The target is a primase-like DNA-binding domain-containing protein from Treponema, possibly just one domain of it.

Target sequence: MDSVGPFMAECFDYDASNKWRITTRQLYDTYVKWCTKNNERVMTQKWLSMRVFEKGFQRKRTNGQTLWLGLILRAEWH

Starting minibinder sequence: NKIVNKIKILTKMAKSVTDNKERLIILDKLYDELEELDKYIDENSDKYTKEEKEELDEFYNEAEKFTFEELLKIEKEEAAA

Here is the predicted structure of the unmutated complex.
């Protein structure tokens, strides 16, 4: 069962303009929190990254950071 | 840069091998080397000019996109079989 869809839907608002960005670390840390709360198995960052890419999101390296584009972390997950 | 050269070699290998089990092994290594490159550039950012950083970022982004696209291609091929 794919847990990545529910994780993304609960934790993020989507920004079609790709103006809002989060780091790979922030995404993974949020994922670990969500998994803990929902009793889900934690996959590796590598595997999570591939699933998020599969969902249509872009990751880009710029200025020494790898960033996921178009994701806004919802306030309750700060 | 040794990591850049490894990534180039692994990309070439991934393009030439047709067996999906072998391709997965190569692509997994390719992803690991991309993580190493990311870490290396970050740790050594002082040593690069602006132009060199832009070239490395472009190289990284192209190699990462290739890696993800190929992994997903294999997954679709395996699911269709």
């Amino acid at each position: 069962m794919d847990s990545v869809g529910p994780f993304m839907a609960e934790c993020f608002d989507y920004d079609a303009s790709n103006k809002w960005r989060i780091t790979t670390r922030q995404l993974y840390d949020t994922y670990v929190k969500w998994c803990t709360k929902n009793n889900e198995r934690v996959m590796t960052q590598k595997w999570l990254s591939m699933r998020v890419f599969e969902k249509g999101f872009q990751r880009k390296r710029t200025n020494g950071q790898t960033l996921w584009l178009g994701l806004i972390l919802r306030a309750e997950w700060h | 840069n040794k990591i850049v050269n490894k990534i180039k070699i692994l990309t070439k290998m991934a393009k030439s091998v047709t067996d999906n089990k072998e391709r997965l092994i190569i692509l997994d290594k390719l992803y690991d080397e991309l993580e190493e490159l990311d870490k290396y550039i970050d740790e050594n950012s002082d040593k690069y000019t602006k132009e060199e950083k832009e070239e490395l970022d472009e190289f990284y982004n192209e190699a990462e996109k290739f890696t993800f696209e190929e992994l997903l291609k294999i997954e679709k091929e395996e699911a269709a079989a």

Structures and outcomes alike were computed rather than measured, with each effect found by comparing predictions.

## Proline at position 32

Introducing p.Asp32Pro into the binder left its predicted affinity about the same. Asp32, in the binder's second helix, had formed a salt bridge with the target's Lys46, whereas proline made no lasting contact. That bridge appeared dispensable, and the starting design remained the baseline.

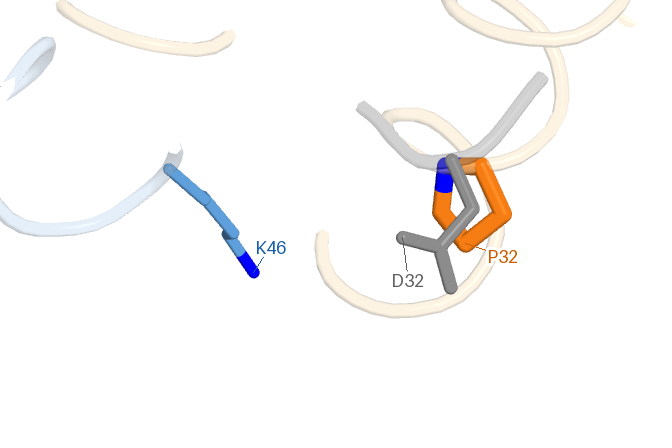
The p.Asp32Pro change beside target Lys46, with the old side chain in gray, the new one in orange and the target residue in blue. Dashes in these pictures mark polar contacts in a single prediction; only those that persist from model to model count as bonds in the text.

## Valine at position 41

Introduced into this binder, p.Ile41Val was a neutral change for predicted binding. Ile41, also in the second helix, had rested against the target's Arg61, and the shorter valine only grazed it. Weakening this contact seemed to cost little, and the baseline stayed.

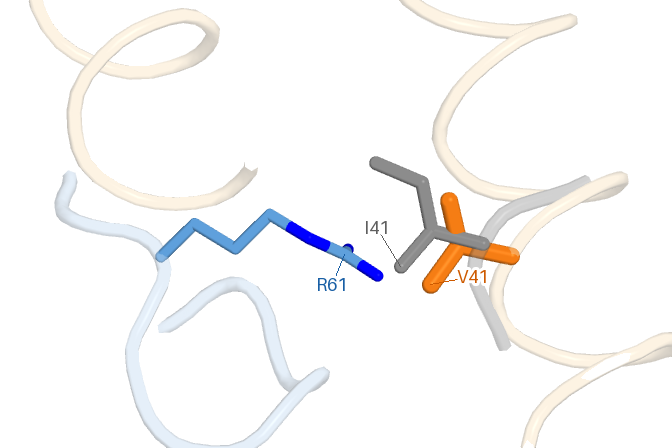
The p.Ile41Val change beside target Arg61.

## Leucine at position 41

The p.Ile41Leu variant was predicted to bind the target better. Leucine lay against the target's Arg61 just as isoleucine had, so the contacts did not explain the gain. Its different branching may have suited the helix better. This mutant became the baseline.

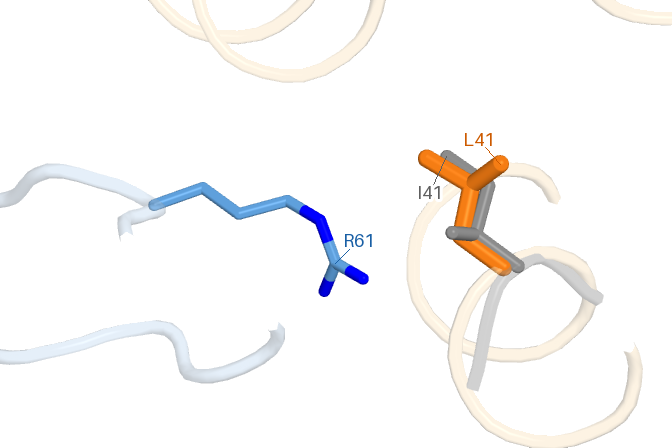
The p.Ile41Leu change beside target Arg61.

## Positions 38 and 68

Bearing p.Asp38Glu + p.Phe68Leu, the binder was expected to bind more strongly. In its second helix, Asp38 had paired with the target's Arg61, while the longer glutamate hydrogen-bonded to target Thr66. In its third helix, Phe68 had covered target Ser49, Met50 and Phe53, and the smaller leucine kept only Phe53.

Elsewhere, binder Glu64 settled against target Arg59, and binder Leu41 eased away from Arg61. Neither change could be credited alone, and both were carried forward.

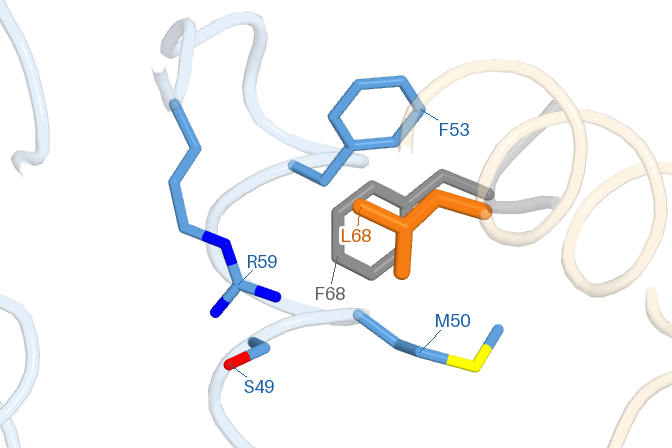
The p.Phe68Leu change with target Ser49, Met50, Phe53 and Arg59.

## Positions 31 and 64

With p.Tyr31His + p.Glu64Pro present, the binder's modelled hold loosened greatly. Tyr31, in the second helix, had hydrogen-bonded to the target's Gln45, Ser49 and Arg59 and leaned on its Lys46. Histidine kept only the Lys46 contact. Proline gave up Glu64's packing and salt bridge with target Arg59, and binder Glu69 and Leu72 lost contact with target Phe53.

Contacts gained elsewhere did not compensate. Proline may have distorted the third helix, though its effect was not isolated. Both changes were dropped.

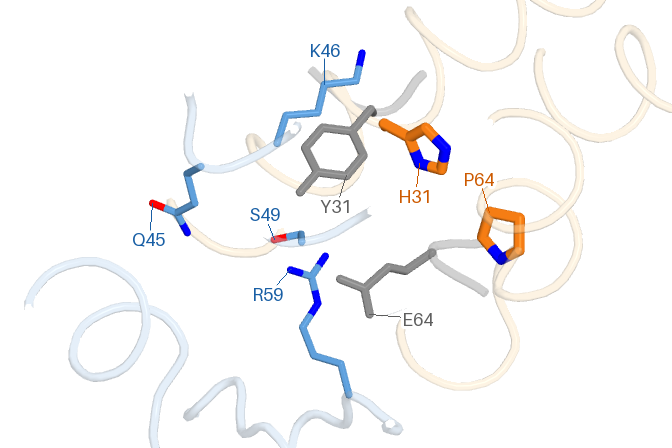
The p.Tyr31His + p.Glu64Pro changes with target Gln45, Lys46, Ser49 and Arg59.

## Aspartate at position 61

When p.Asn61Asp was tried, predicted binding held steady. In the third helix, aspartate did what the similarly shaped asparagine had done, lying against the target's Lys60 and Arg61 and hydrogen-bonding to the Arg61 backbone. Binder Tyr31 lost its hydrogen bond to target Arg59. The added charge brought no evident net benefit, and the baseline stood.

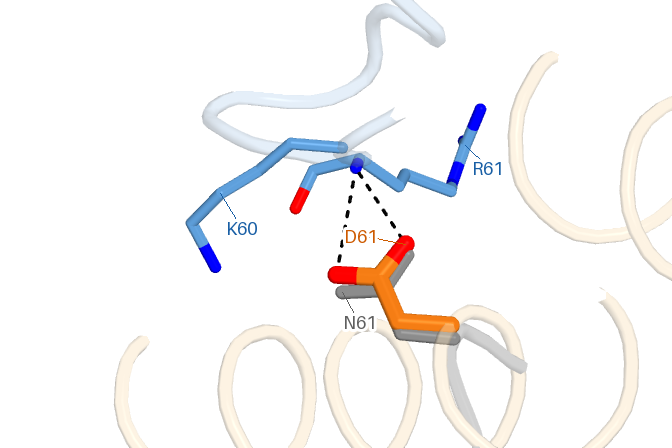
The p.Asn61Asp change with target Lys60 and Arg61.

## Positions 38 and 42

Introducing p.Glu38Tyr + p.Asp42His sharply decreased predicted affinity. In the baseline's second helix, Glu38 hydrogen-bonded to target Thr66 and Asp42 formed a salt bridge with target Arg61. The mutant could not be placed reliably on the target, so its contacts were unknown. Replacing two acids with rings near an arginine plausibly spoiled both charge pairing and fit. Neither change was kept.

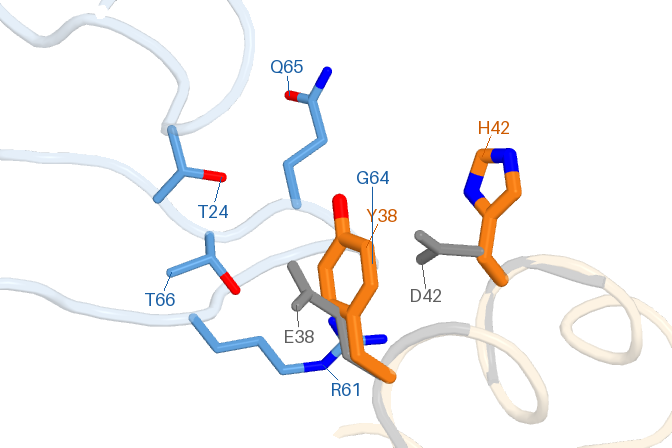
The p.Glu38Tyr + p.Asp42His changes with target Thr24, Arg61, Gly64, Gln65 and Thr66.

## Aspartate at position 69

Introduced into the binder's third helix, p.Glu69Asp was a setback for predicted binding. Both glutamate and aspartate touched the target's Phe53, so the contacts offered no clear explanation. With the charge preserved, the shorter reach may have mattered. The baseline kept Glu69.

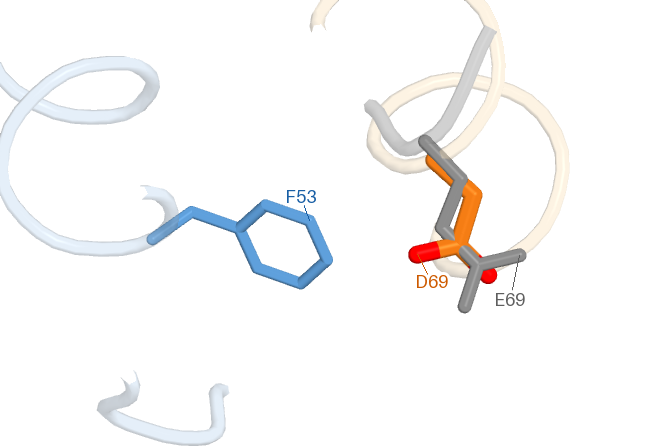
The p.Glu69Asp change beside target Phe53.

## Valine at position 72

The p.Leu72Val variant was predicted to bind far worse. Leu72, in the third helix, had spanned the target's Met50, Phe53 and Glu54, but valine no longer reached Met50. The shorter side chain probably left a gap over this hydrophobic patch, and valine is also less suited to helices. Leucine stayed.

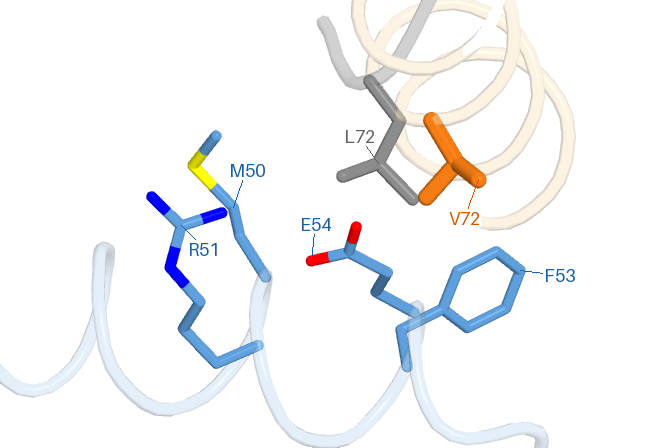
The p.Leu72Val change with target Met50, Arg51, Phe53 and Glu54.

## Positions 35 and 42

Bearing p.Glu35Tyr + p.Asp42Tyr, the binder was expected to bind much less strongly. Its Glu35 had only brushed target Gln45, while Asp42 had paired with target Arg61. No trustworthy arrangement of the complex emerged. Again, two acids in the second helix had given way to rings, though lost charge and added bulk could not be told apart as causes. The mutant was discarded.

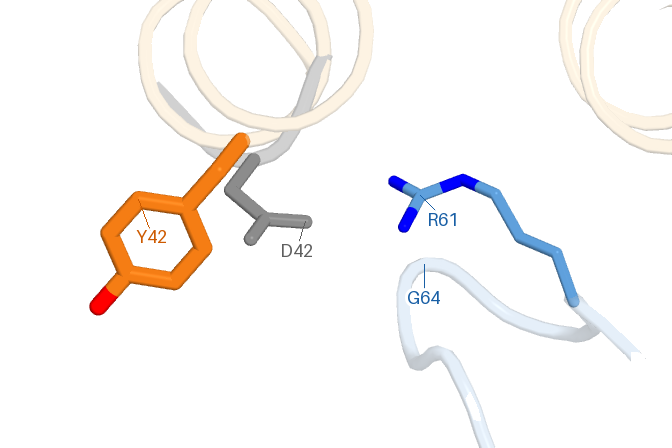
The p.Asp42Tyr change with target Arg61 and Gly64.

## Asparagine at position 69

With p.Glu69Asn present, the binder's predicted hold loosened. Asparagine still touched target Phe53, and the binder even gained a hydrogen bond from Tyr60 to target Arg59 and packing from Leu68 onto target Met50. The contacts did not account for the loss, but asparagine, like aspartate, is shorter than glutamate. The baseline was unchanged.

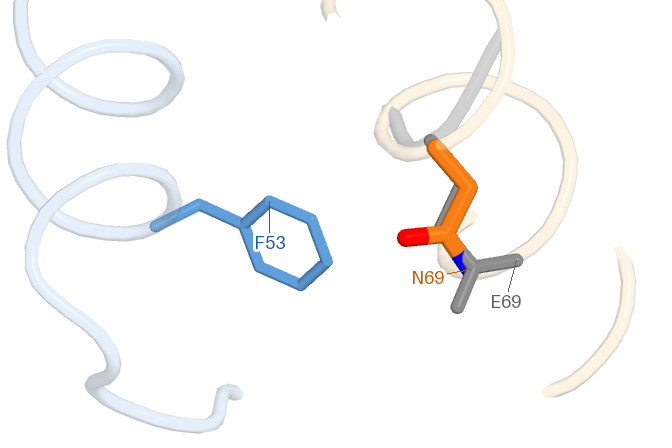
The p.Glu69Asn change beside target Phe53.

## Positions 28 and 69

When p.Asp28Pro + p.Glu69Gln was tried, computed binding dropped steeply. Asp28, in the second helix, had formed a salt bridge with target Lys46, which proline scarcely reached. Gln69 preserved the contact with target Phe53.

New contacts, including a salt bridge from binder Glu38 to target Arg59, did not rescue the mutant. Losing the Lys46 bridge or straining the helix could explain the result, although glutamine may have contributed. Neither change was retained.

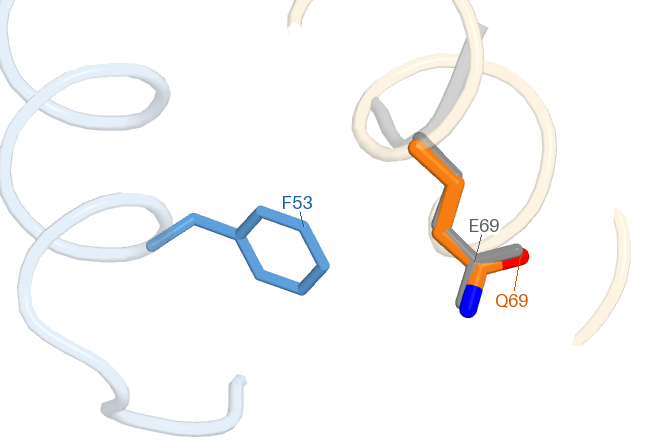
The p.Glu69Gln change beside target Phe53.

## Positions 28 and 41

Introducing p.Asp28Gly + p.Leu41Met greatly decreased predicted affinity, and the binder's position on the target became uncertain. Glycine removed the acid that had paired with target Lys46 and may have made the helix floppier. Binder Leu41 had only skimmed target Arg61, making position 28 the likelier, though unproven, cause. The baseline remained.

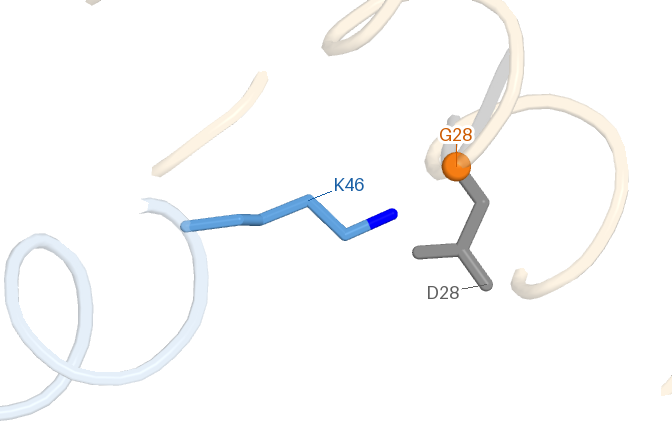
The p.Asp28Gly change beside target Lys46.

## Positions 31 and 61

Introduced together, p.Tyr31Trp + p.Asn61Asp were an improvement for predicted binding. Tryptophan gave up tyrosine's hydrogen bonds and laid its broad ring against the target's Lys46 and Ser49. Binder Asp61 kept asparagine's contacts with target Lys60 and Arg61. Binder Leu68 gained packing on target Ser49 and Met50, while binder Asp32 lost its bridge to Lys46.

Because p.Asn61Asp alone had been neutral on the same baseline, tryptophan probably drove the gain, although the two might have cooperated. Both entered the baseline.

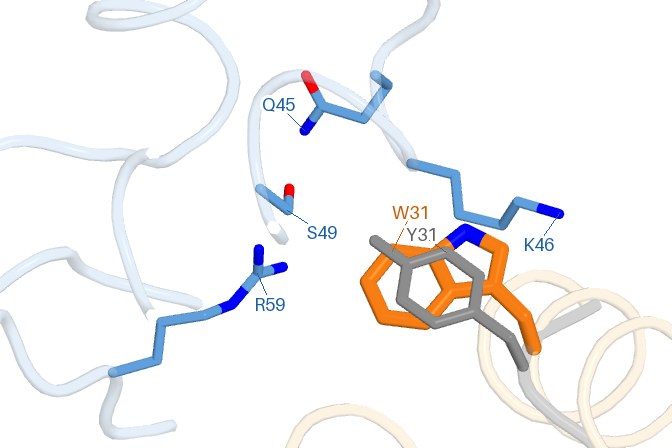
The p.Tyr31Trp change with target Gln45, Lys46, Ser49 and Arg59.

## Positions 28 and 38

The p.Asp28Phe + p.Glu38Trp variant was predicted to bind much worse. Binder position 28 traded its salt bridge with target Lys46 for packing on target Trp47. Glu38, which in this baseline both paired with target Arg61 and hydrogen-bonded to target Thr66, became a tryptophan that merely rested on Arg61.

Binder Asp42 also lost its bridge to Arg61, while binder Asp32 and Glu35 picked up Lys46. Aromatic packing appeared a poor substitute for the original charge pairs, and both changes were dropped.

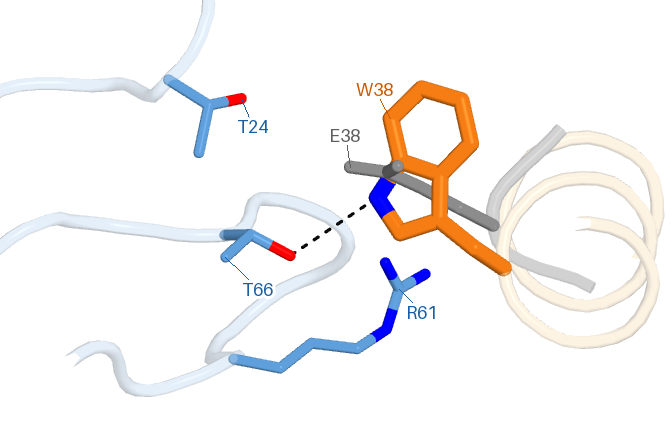
The p.Glu38Trp change with target Thr24, Arg61 and Thr66.

## Tryptophan at position 42

Bearing p.Asp42Trp, the binder was expected to bind less strongly. The salt bridge to target Arg61 disappeared, tryptophan found no stable partner, and binder Glu38 lost its hydrogen bond to target Thr66. This single change supported what the earlier double mutants had suggested, that a small acid suited this spot. Asp42 stayed.

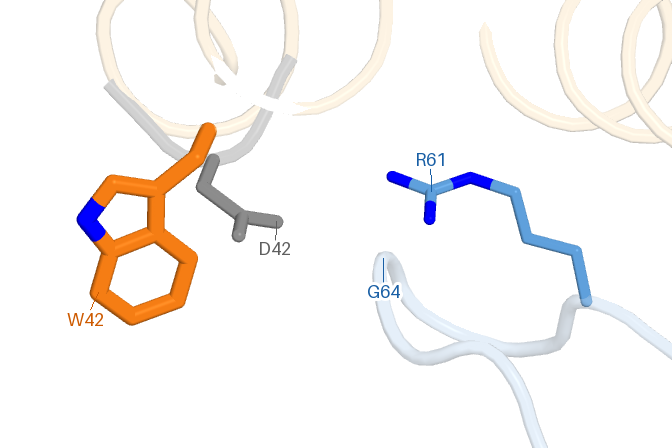
The p.Asp42Trp change with target Arg61 and Gly64.

## Valine at position 64

With p.Glu64Val present, the binder's modelled hold tightened. Valine lost glutamate's salt bridge with target Arg59 but still pressed against that residue. Binder Trp31 now also lay against target Gln45 and Arg59, and binder Tyr60 hydrogen-bonded to Arg59.

A compact nonpolar side chain may have let the arginine settle among these aromatic neighbours, whereas the earlier proline had lost touch with it. This mutant became the baseline.

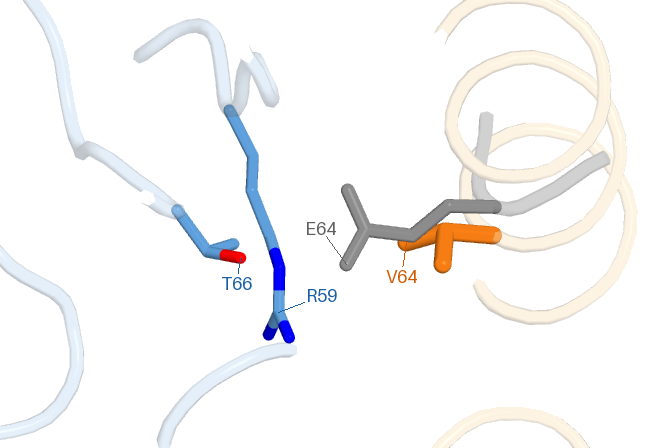
The p.Glu64Val change with target Arg59 and Thr66.

## Threonine at position 33

When p.Glu33Thr was tried, predicted binding held steady. Neither side chain at this second-helix position made a persistent contact with the target, which probably explained the tolerance. The change was not kept.

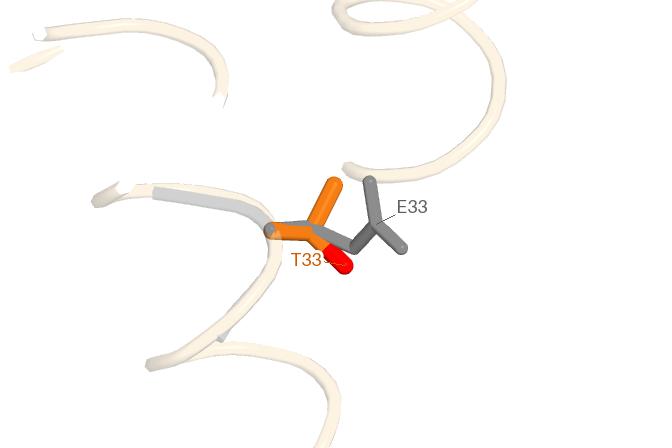
The p.Glu33Thr change, with no target residue near enough to draw.

## Alanine at position 36

Introducing p.Glu36Ala left predicted affinity essentially unchanged. This second-helix position had no regular partner on the target before or after, so its charge seemed unimportant to the interface. The baseline stood.

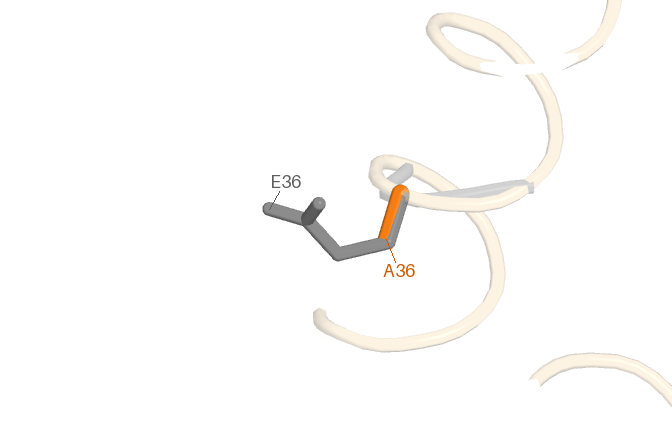
The p.Glu36Ala change, with no target residue near enough to draw.

## What the predictions favored

The best design carried p.Tyr31Trp + p.Asp38Glu + p.Ile41Leu + p.Asn61Asp + p.Glu64Val + p.Phe68Leu. It was predicted to bind far better than the starting design, with a confidently modelled interface.

Final sequence: NKIVNKIKILTKMAKSVTDNKERLIILDKLWDELEELEKYLDENSDKYTKEEKEELDEFYDEAVKFTLEELLKIEKEEAAA

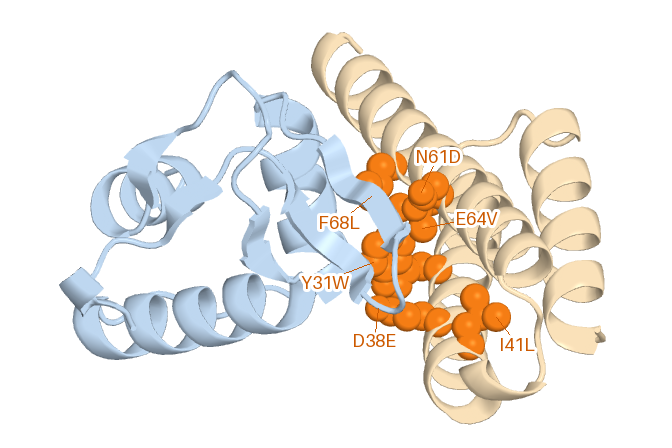
The whole final complex, with the target in pale blue, the binder in pale orange and side chains that differ from the start as orange spheres.

The predictions favored acids facing the target's Lys46 and Arg61. Binder Asp28 paired with the lysine, and Asp42 and Asp57 with the arginine, while Glu38 hydrogen-bonded to nearby target Thr66. Of these, only Asp42 was tested alone. Binder position 61 accepted asparagine or aspartate against the Arg61 backbone, and leucine did best at 41. Around target Arg59, the preferred arrangement was a broad aromatic at binder position 31 and a compact nonpolar residue at 64, with the untested Tyr60 supplying a hydrogen bond.

The target's Met50 and Phe53 called for hydrophobic cover, provided by binder leucines 68, 71 and 72, with glutamate preferred beside them at 69. The predictions argued against shortening binder residues 69 or 72 and against replacing Asp42 with a bulky ring. On the evidence of paired changes only, they also disfavored losing Asp28, putting aromatics at 38 and placing proline at 64.